Engineer: How does a nanobody grip a site where hydrophobic side chains lie among serines, asparagines and glutamates? The target is LolA, the outer membrane lipoprotein carrier protein from Bacteroidaceae.

Target sequence: MLKLKKIYLLVLAFCLSTGVFAQKDKQAREVLDKTAAAMKNAGGIRAVFGGTSNGTLLLKGEQFYLNSGGVQSWFDGKTQWSYLESSGEVNISSPTPEELQGINPYSLLSLYKNGYNYKYTGVKKHNGKQGYEVILTPEQEQNVTSITLFVSKTYEPLYIKILQSNKTVNEIIVSSYQTHQPLDDASFRFDKRKYPDAEVIDLRN

Starting nanobody: QVQLVESGGGLVQAGGSLRLSCAASGSILGKNLMGWYRQAPGKQRELVAAINRKGSTNYADSVKGRFTLSRDNAKNTVYLQMNSLKPEDTAVYYCNVPEGLFYWGQGTQVTVSS

Here is the predicted structure of the unmutated complex.
């Protein structure tokens, strides 16, 4: 009698534990891992996107260039320059890793390894391309409540939808994704010679 | 995570004034730029005002002389004072980091009646 009750409790605890593992879908994890590997091996990336905002993103390693919303931003791995087209002002900063998470939309793809559940939702079609869809949900309550990622069959991240707790939806729709672009370090730094009238504001004190 | 909450919108007659607030969570106001954007129905979001960490401000031509952006770092808040409002200023107003923060708040509606 007592021995059967302990076995039943152990079986129940095991089922609850496997339920937690089911929230981290193996097929979704495979898609996410292959996407991360493809991006790491892509060399220089040039992406053109639309949706909530329109723009161009260059990526190489930790370096990025973003042109969107009337602002151009360069990050060389240490220093960030932000050029405001309406004023001709450039701001120089040294952002922390936390500050960078909200600027590069692909930086959300590094989050799945810690603090997220993920689910594979099937083969989908975006802009005439078939691919794989994964939904990320945080394990703990946060402002972002889900992230929907679509990747092509070659694991190019071509669509990101972010749902927030206030029901706000932000979408990044990639219309062009080019790998192995010949991007050098100069692609990720502000060049005063190209913007000779820029007013420099150094915020790195 | 960073969260931005806009408030202070409403219905106002042309020539009137409104003051919008943006409360930020985290250390976002220690960043370089904070901005106000607006989006009218069927249009793209446009940057209307930006303020940097040192308080230097920049404005779109359509709002210069009418809108004033300020910040209170102690309260982690930016303010947009909108004077001499026109029907063309009718939009949802959002605060954001102009350097490309891609998750947005719900915004605050501003409606200017003629």
């Amino acid at each position: 009698m007592l021995k059967l009750k302990k076995i039943y409790l152990l079986v129940l605890a095991f089922c609850l534990s496997t339920g937690v593992f089911a929230q981290k879908d193996k097929q979704a994890r495979e898609v996410l891992d292959k996407t991360a590997a493809a991006m790491k091996n892509a060399g220089g990336i040039r992406a053109v996107f639309g949706g909530t905002s329109n723009g161009t993103l260059l990526l190489k390693g930790e370096q990025f260039y973003l042109n969107s919303g009337g602002v151009q931003s360069w990050f060389d791995g240490k220093t960030q320059w932000s050029y405001l087209e309406s004023s001709g002002e450039v701001n120089i900063s040294s952002p922390t890793p936390e500050e960078l998470q909200g600027i590069n939309p692909y930086s959300l793809l590094s989050l799945y390894k810690n603090g997220y559940n993920y689910k594979y939702t099937g083969v989908k079609k975006h802009n005439g391309k078939q691919g794989y869809e994964v939904i990320l949900t945080p394990e703990q309550e946060q402002n972002v409540t889900s992230i929907t990622l679509f990747v092509s069959k070659t694991y190019e991240p071509l669509y990101i939808k972010i749902l927030q707790s206030n029901k706000t939806v932000n979408e990044i729709i990639v219309s062009s994704y080019q790998t192995h672009q010949p991007l050098d370090d100069a692609s990720f730094r502000f060049d005063k010679r190209k913007y000779p009238d820029a007013e420099v504001i150094d915020l790195r004190n | 995570q960073v969260q931005l909450v806009e408030s202070g919108g409403g219905l106002v007659q042309a020539g009137g004034s409104l003051r919008l607030s943006c409360a930020a969570s985290g250390s976002i106001l220690g960043k370089n730029l904070m901005g106000w954007y607006r989006q009218a129905p069927g249009k793209q979001r446009e940057l209307v005002a930006a303020i940097n960490r040192k308080g230097s401000t920049n404005y779109a031509d359509s709002v210069k002389g009418r809108f004033t952006l300020s910040r209170d770092n102690a309260k982690n808040t930016v303010y947009l004072q909108m004077n001499s409002l026109k029907p063309e200023d009718t939009a949802v107003y959002y605060c954001n980091v102009p350097e490309g923060l891609f998750y947005w708040g719900q915004g605050t509606q501003v409606t200017v009646s003629s």

Analyst: It has to cover the nonpolar patches without stranding polar groups. Every structure and binding effect here is computed, not measured. Numbering runs sequentially along each chain. Initially, the binder's CDR3 sets F102 against target I103, P105, L108 and I162, while CDR2 hydrogen-bonds to target E89 and N91.

Engineer: Is the S56H/P98I candidate predicted to bind better, worse or the same as the start?

Analyst: Better, so it becomes the baseline. Histidine in CDR2 keeps serine's hydrogen bond to target E89 and also reaches I201. In CDR3, isoleucine meets target V71 as proline does, and neighbouring binder E99 gains a hydrogen bond to target S73. Added packing may help, but neither edit can be credited alone.

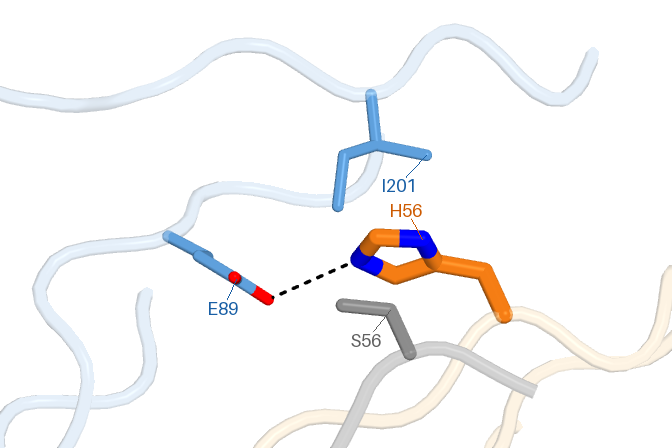
S56H beside target E89 and I201, with the old side chain gray, the new one orange and target residues blue. These views use one predicted model apiece and draw its polar contacts as dashes; a bond that most other predictions lack is treated as absent in the text.

Engineer: Does N58S/L101I show enhanced predicted affinity over the baseline?

Analyst: Yes, enhanced, and both edits carry forward. The smaller CDR2 serine still hydrogen-bonds to target E89. The CDR3 isoleucine stays against target F49, trading L66 and P105 for S53. Binder R53 also gains a salt bridge to target E99, so the benefit could be partly indirect.

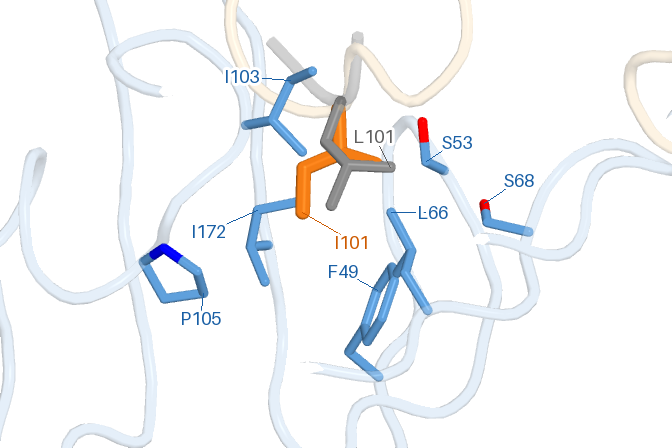
L101I among target F49, S53, L66 and P105.

Engineer: Is N52D/Y103F expected to raise, lower or preserve binding?

Analyst: Lower it, so the baseline stays. Aspartate in CDR2 loses asparagine's hydrogen bond to target N91. Phenylalanine in CDR3 keeps tyrosine's contacts with target V144 and I162. The binder also loses R53's salt bridge and H56's bond to target E89. A new negative charge may suit this acidic neighbourhood poorly, though the edits aren't separated.

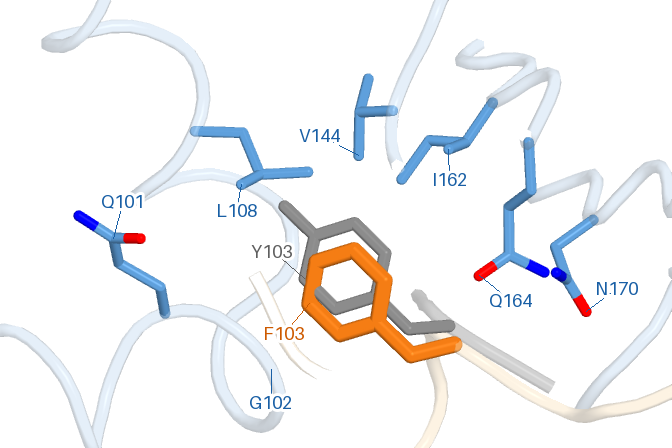
Y103F near target G102, V144 and I162.

Engineer: Is L33I/R53T better, worse or the same for predicted binding?

Analyst: About the same, and it isn't kept. Isoleucine in CDR1 retains target N91 and adds L203. Threonine in CDR2 gives up arginine's salt bridge and its hydrogen bond to target L203's backbone. Either those bonds matter little, or new packing compensates.

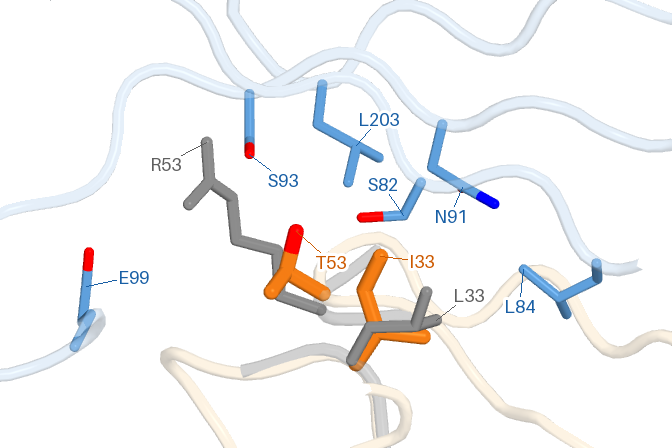
L33I/R53T with target N91, E99 and L203.

Engineer: Does N52I/S58T enhance modelled affinity?

Analyst: No, it diminishes it, and both CDR2 edits are dropped. Threonine keeps the bond to target E89 and adds one to S87. Isoleucine rests against target N91 and L203, but its side chain cannot hydrogen-bond. Both candidates replacing binder N52 lose its bond to target N91, suggesting the amide matters, although each includes another edit.

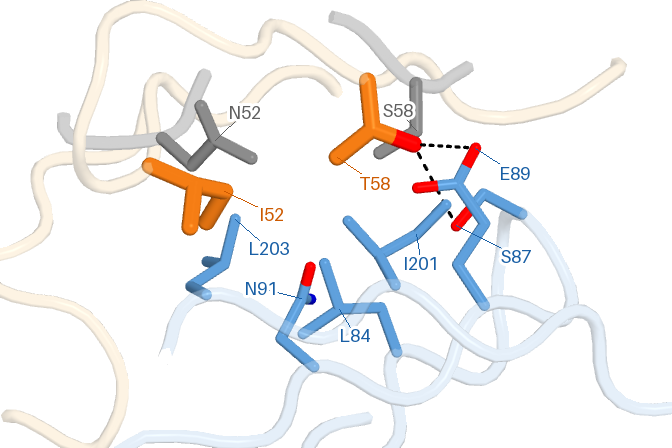
N52I/S58T with target S87, E89, N91 and L203.

Engineer: Tell me whether R53S/H56Y raises, lowers or preserves predicted binding.

Analyst: It lowers it, so the baseline stands. In CDR2, serine loses arginine's polar contacts and only grazes target L203. Tyrosine still covers target I201 but lacks histidine's bond to E89. Since shortening binder R53 is tolerated in L33I/R53T, suspicion leans toward H56Y, without proof.

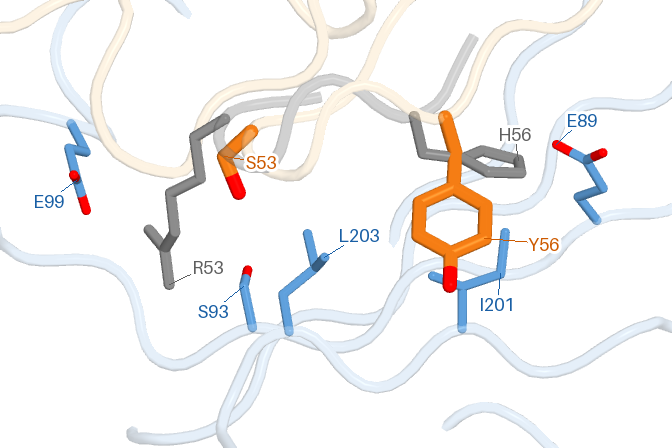
R53S/H56Y with target E89, E99, I201 and L203.

Engineer: Should N32Y bind better, worse or the same?

Analyst: The same, by prediction, and it isn't adopted. The CDR1 asparagine hardly reaches target E99, whereas tyrosine bonds to its backbone and leans on target I103. Meanwhile, binder Q1 loses its bond to target Q142, and binder R53 its salt bridge, perhaps cancelling the gain.

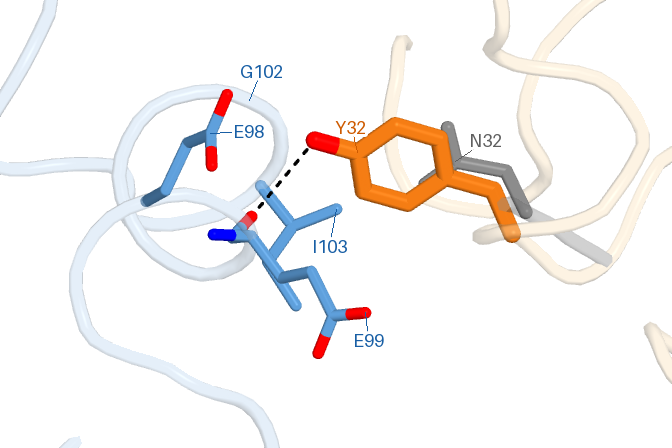
N32Y near target E99 and I103.

Engineer: Does I28S show enhanced computed affinity?

Analyst: No, comparable, so isoleucine stays. Neither residue at this CDR1 position holds a lasting contact with the target here, which may explain why swapping a hydrocarbon for a hydroxyl matters little, despite shifts elsewhere.

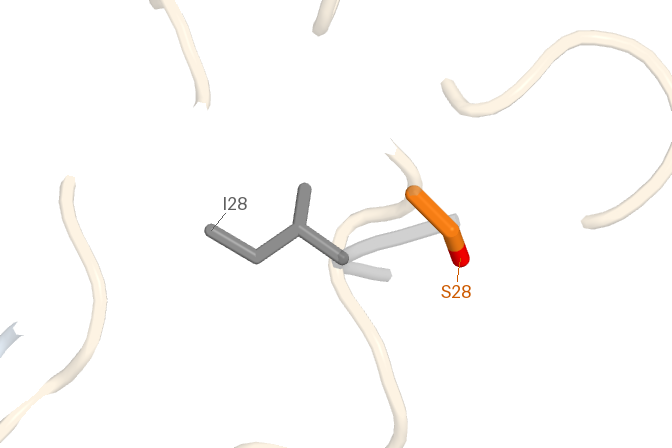
I28S, with no target residue close enough to draw.

Engineer: Is binder E99A predicted to raise, lower or preserve binding?

Analyst: Raise it, and this becomes the baseline. The CDR3 glutamate hydrogen-bonds to target S73 and S82, but also lies against hydrophobic L66, V71 and I103. Alanine touches only target I103, while binder F102 gains a backbone hydrogen bond with target G102. Plausibly, stripping water from the carboxylate costs more than its bonds repay. The gain comes despite losing binder R53's salt bridge and S58's bond to target E89.

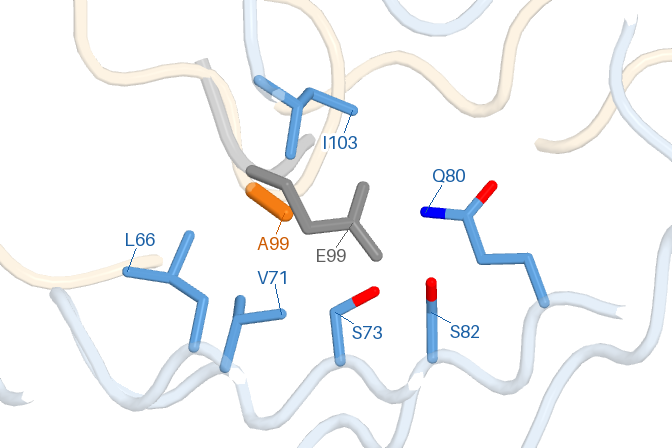
Binder E99A among target L66, V71, S73, S82 and I103.

Engineer: Is N32Y/R53P predicted to be better, worse or the same against that baseline?

Analyst: About the same, and neither edit is retained. The CDR1 tyrosine makes fuller contact with target E99. Proline in CDR2 loses arginine's bond to target L203's backbone but still sits against that residue, and binder S58 regains its bond to target E89. Arginine again looks replaceable.

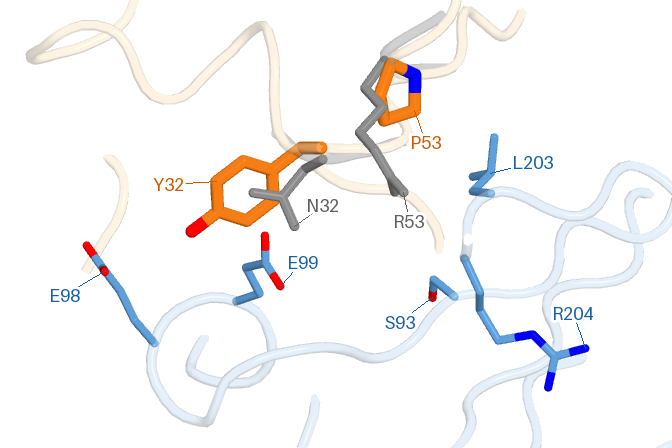
N32Y/R53P with target E99 and L203.

Engineer: Does Y59E/I101V enhance predicted affinity?

Analyst: No, it's comparable, leaving the baseline unchanged. Tyrosine and glutamate in CDR2 both merely brush target S86 and S87. Valine in CDR3 preserves isoleucine's contacts with target F49 and L66 and its backbone bond to G102, so the smaller branched side chain seems sufficient.

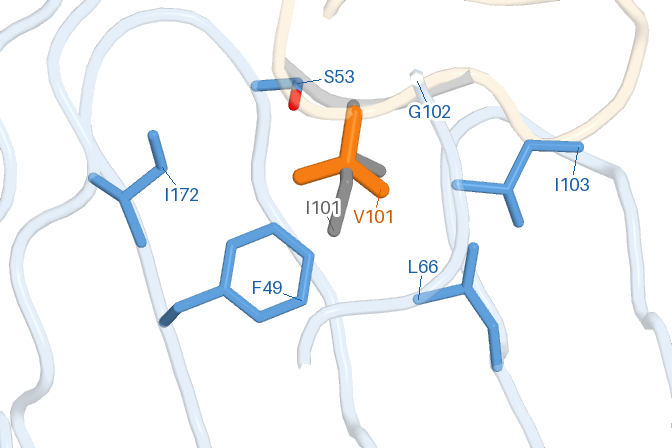
I101V with target F49, L66 and G102.

Engineer: Does G100E raise, lower or preserve modelled binding?

Analyst: It preserves it, and glycine stays. Glutamate brings this CDR3 position into firmer contact with target G102, but binder F102 loses its backbone bond there, and framework W104 loses its packing against target N170. These changes may offset each other.

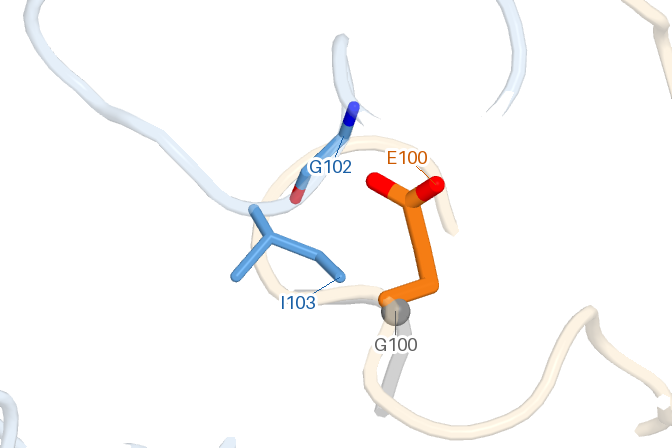
G100E beside target G102 and I103.

Engineer: Is I28Y/R53P expected to bind better, worse or the same?

Analyst: About the same, so it's set aside. In this baseline, CDR1's I28 touches target E98; tyrosine meets target Q101 and G102 instead. Proline again keeps contact with target L203 without the hydrogen bond. The contacts rearrange with no evident advantage.

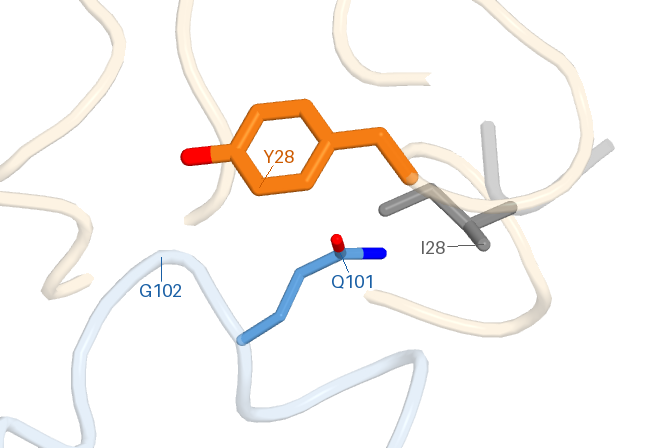
I28Y near target Q101 and G102, with the old binder laid onto the new pose.

Engineer: Does G100N/I101V show enhanced affinity in the predictions?

Analyst: No, comparable, and the baseline holds. Within CDR3, asparagine settles against target G102, while valine again reproduces isoleucine's contacts with target F49, L66 and G102. As with glutamate, a side chain at binder position 100 appears to add little.

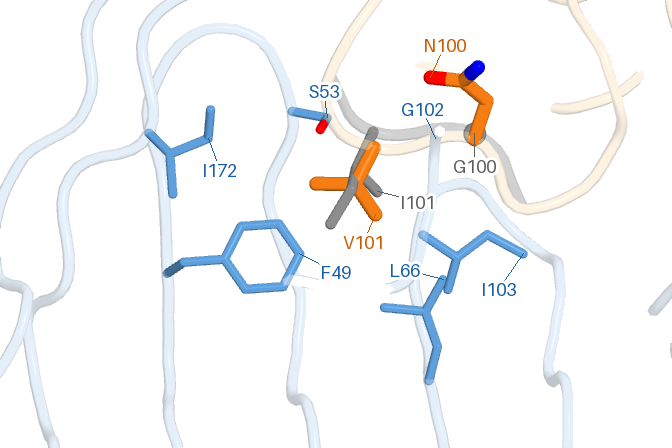
G100N/I101V with target F49, L66, G102 and I103.

Engineer: Would V97M/Y103L raise, lower or preserve computed binding?

Analyst: Preserve it, and neither CDR3 edit carries forward. Methionine contacts target E99, where valine contacts I103. Leucine gives up tyrosine's contacts with target V144 and I162, but keeps G102, adds Q101 and bonds through its backbone to N170. The aromatic ring seems dispensable, at least in this pairing.

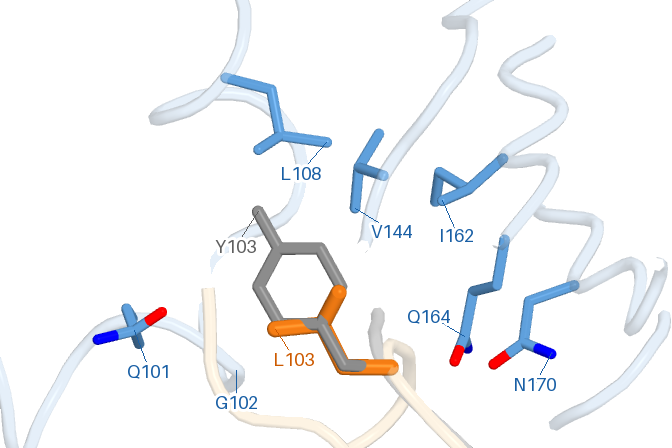
Y103L among target Q101, G102, V144, I162 and N170.

Engineer: Which design comes out best overall?

Analyst: The one carrying S56H/N58S/P98I/E99A/L101I. It is predicted to bind far better than the start, with a confidently modelled interface.

Final nanobody: QVQLVESGGGLVQAGGSLRLSCAASGSILGKNLMGWYRQAPGKQRELVAAINRKGHTSYADSVKGRFTLSRDNAKNTVYLQMNSLKPEDTAVYYCNVIAGIFYWGQGTQVTVSS

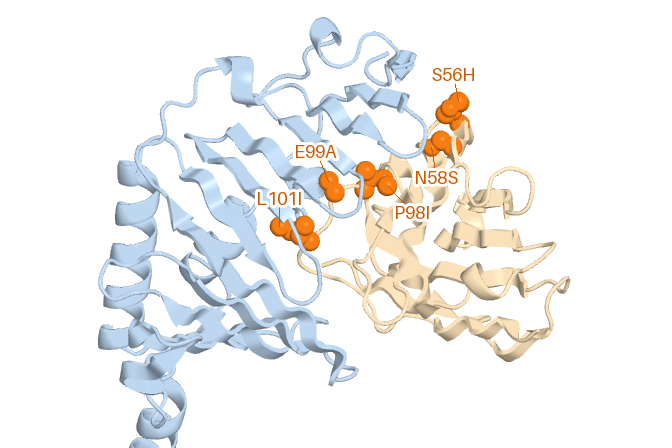
The final complex, with the target pale blue, the binder pale orange and side chains that differ from the start as orange spheres.

Engineer: What does this target want from a binder?

Analyst: The predictions favor a largely nonpolar CDR3. That means I98 against target V71, a small, uncharged A99 beside target I103, and isoleucine or valine at binder 101 against target F49 and L66. Binder F102 fills the patch around target P105, L108 and I162, and framework W104 meets target T52 and N170, though no edit tests either.

In CDR2, they favor hydrogen-bonding side chains: N52 facing target N91, and H56 reaching target E89 while covering I201. Both preferences are inferred from paired edits. Binder positions 28, 32, 59 and 100 accept the replacements tried without predicted gain, and 53 accepts threonine or proline alongside other edits. The predictions argue against giving up the bonds made by binder N52 and H56, and against glutamate at binder 99, even though it finds hydrogen-bond partners.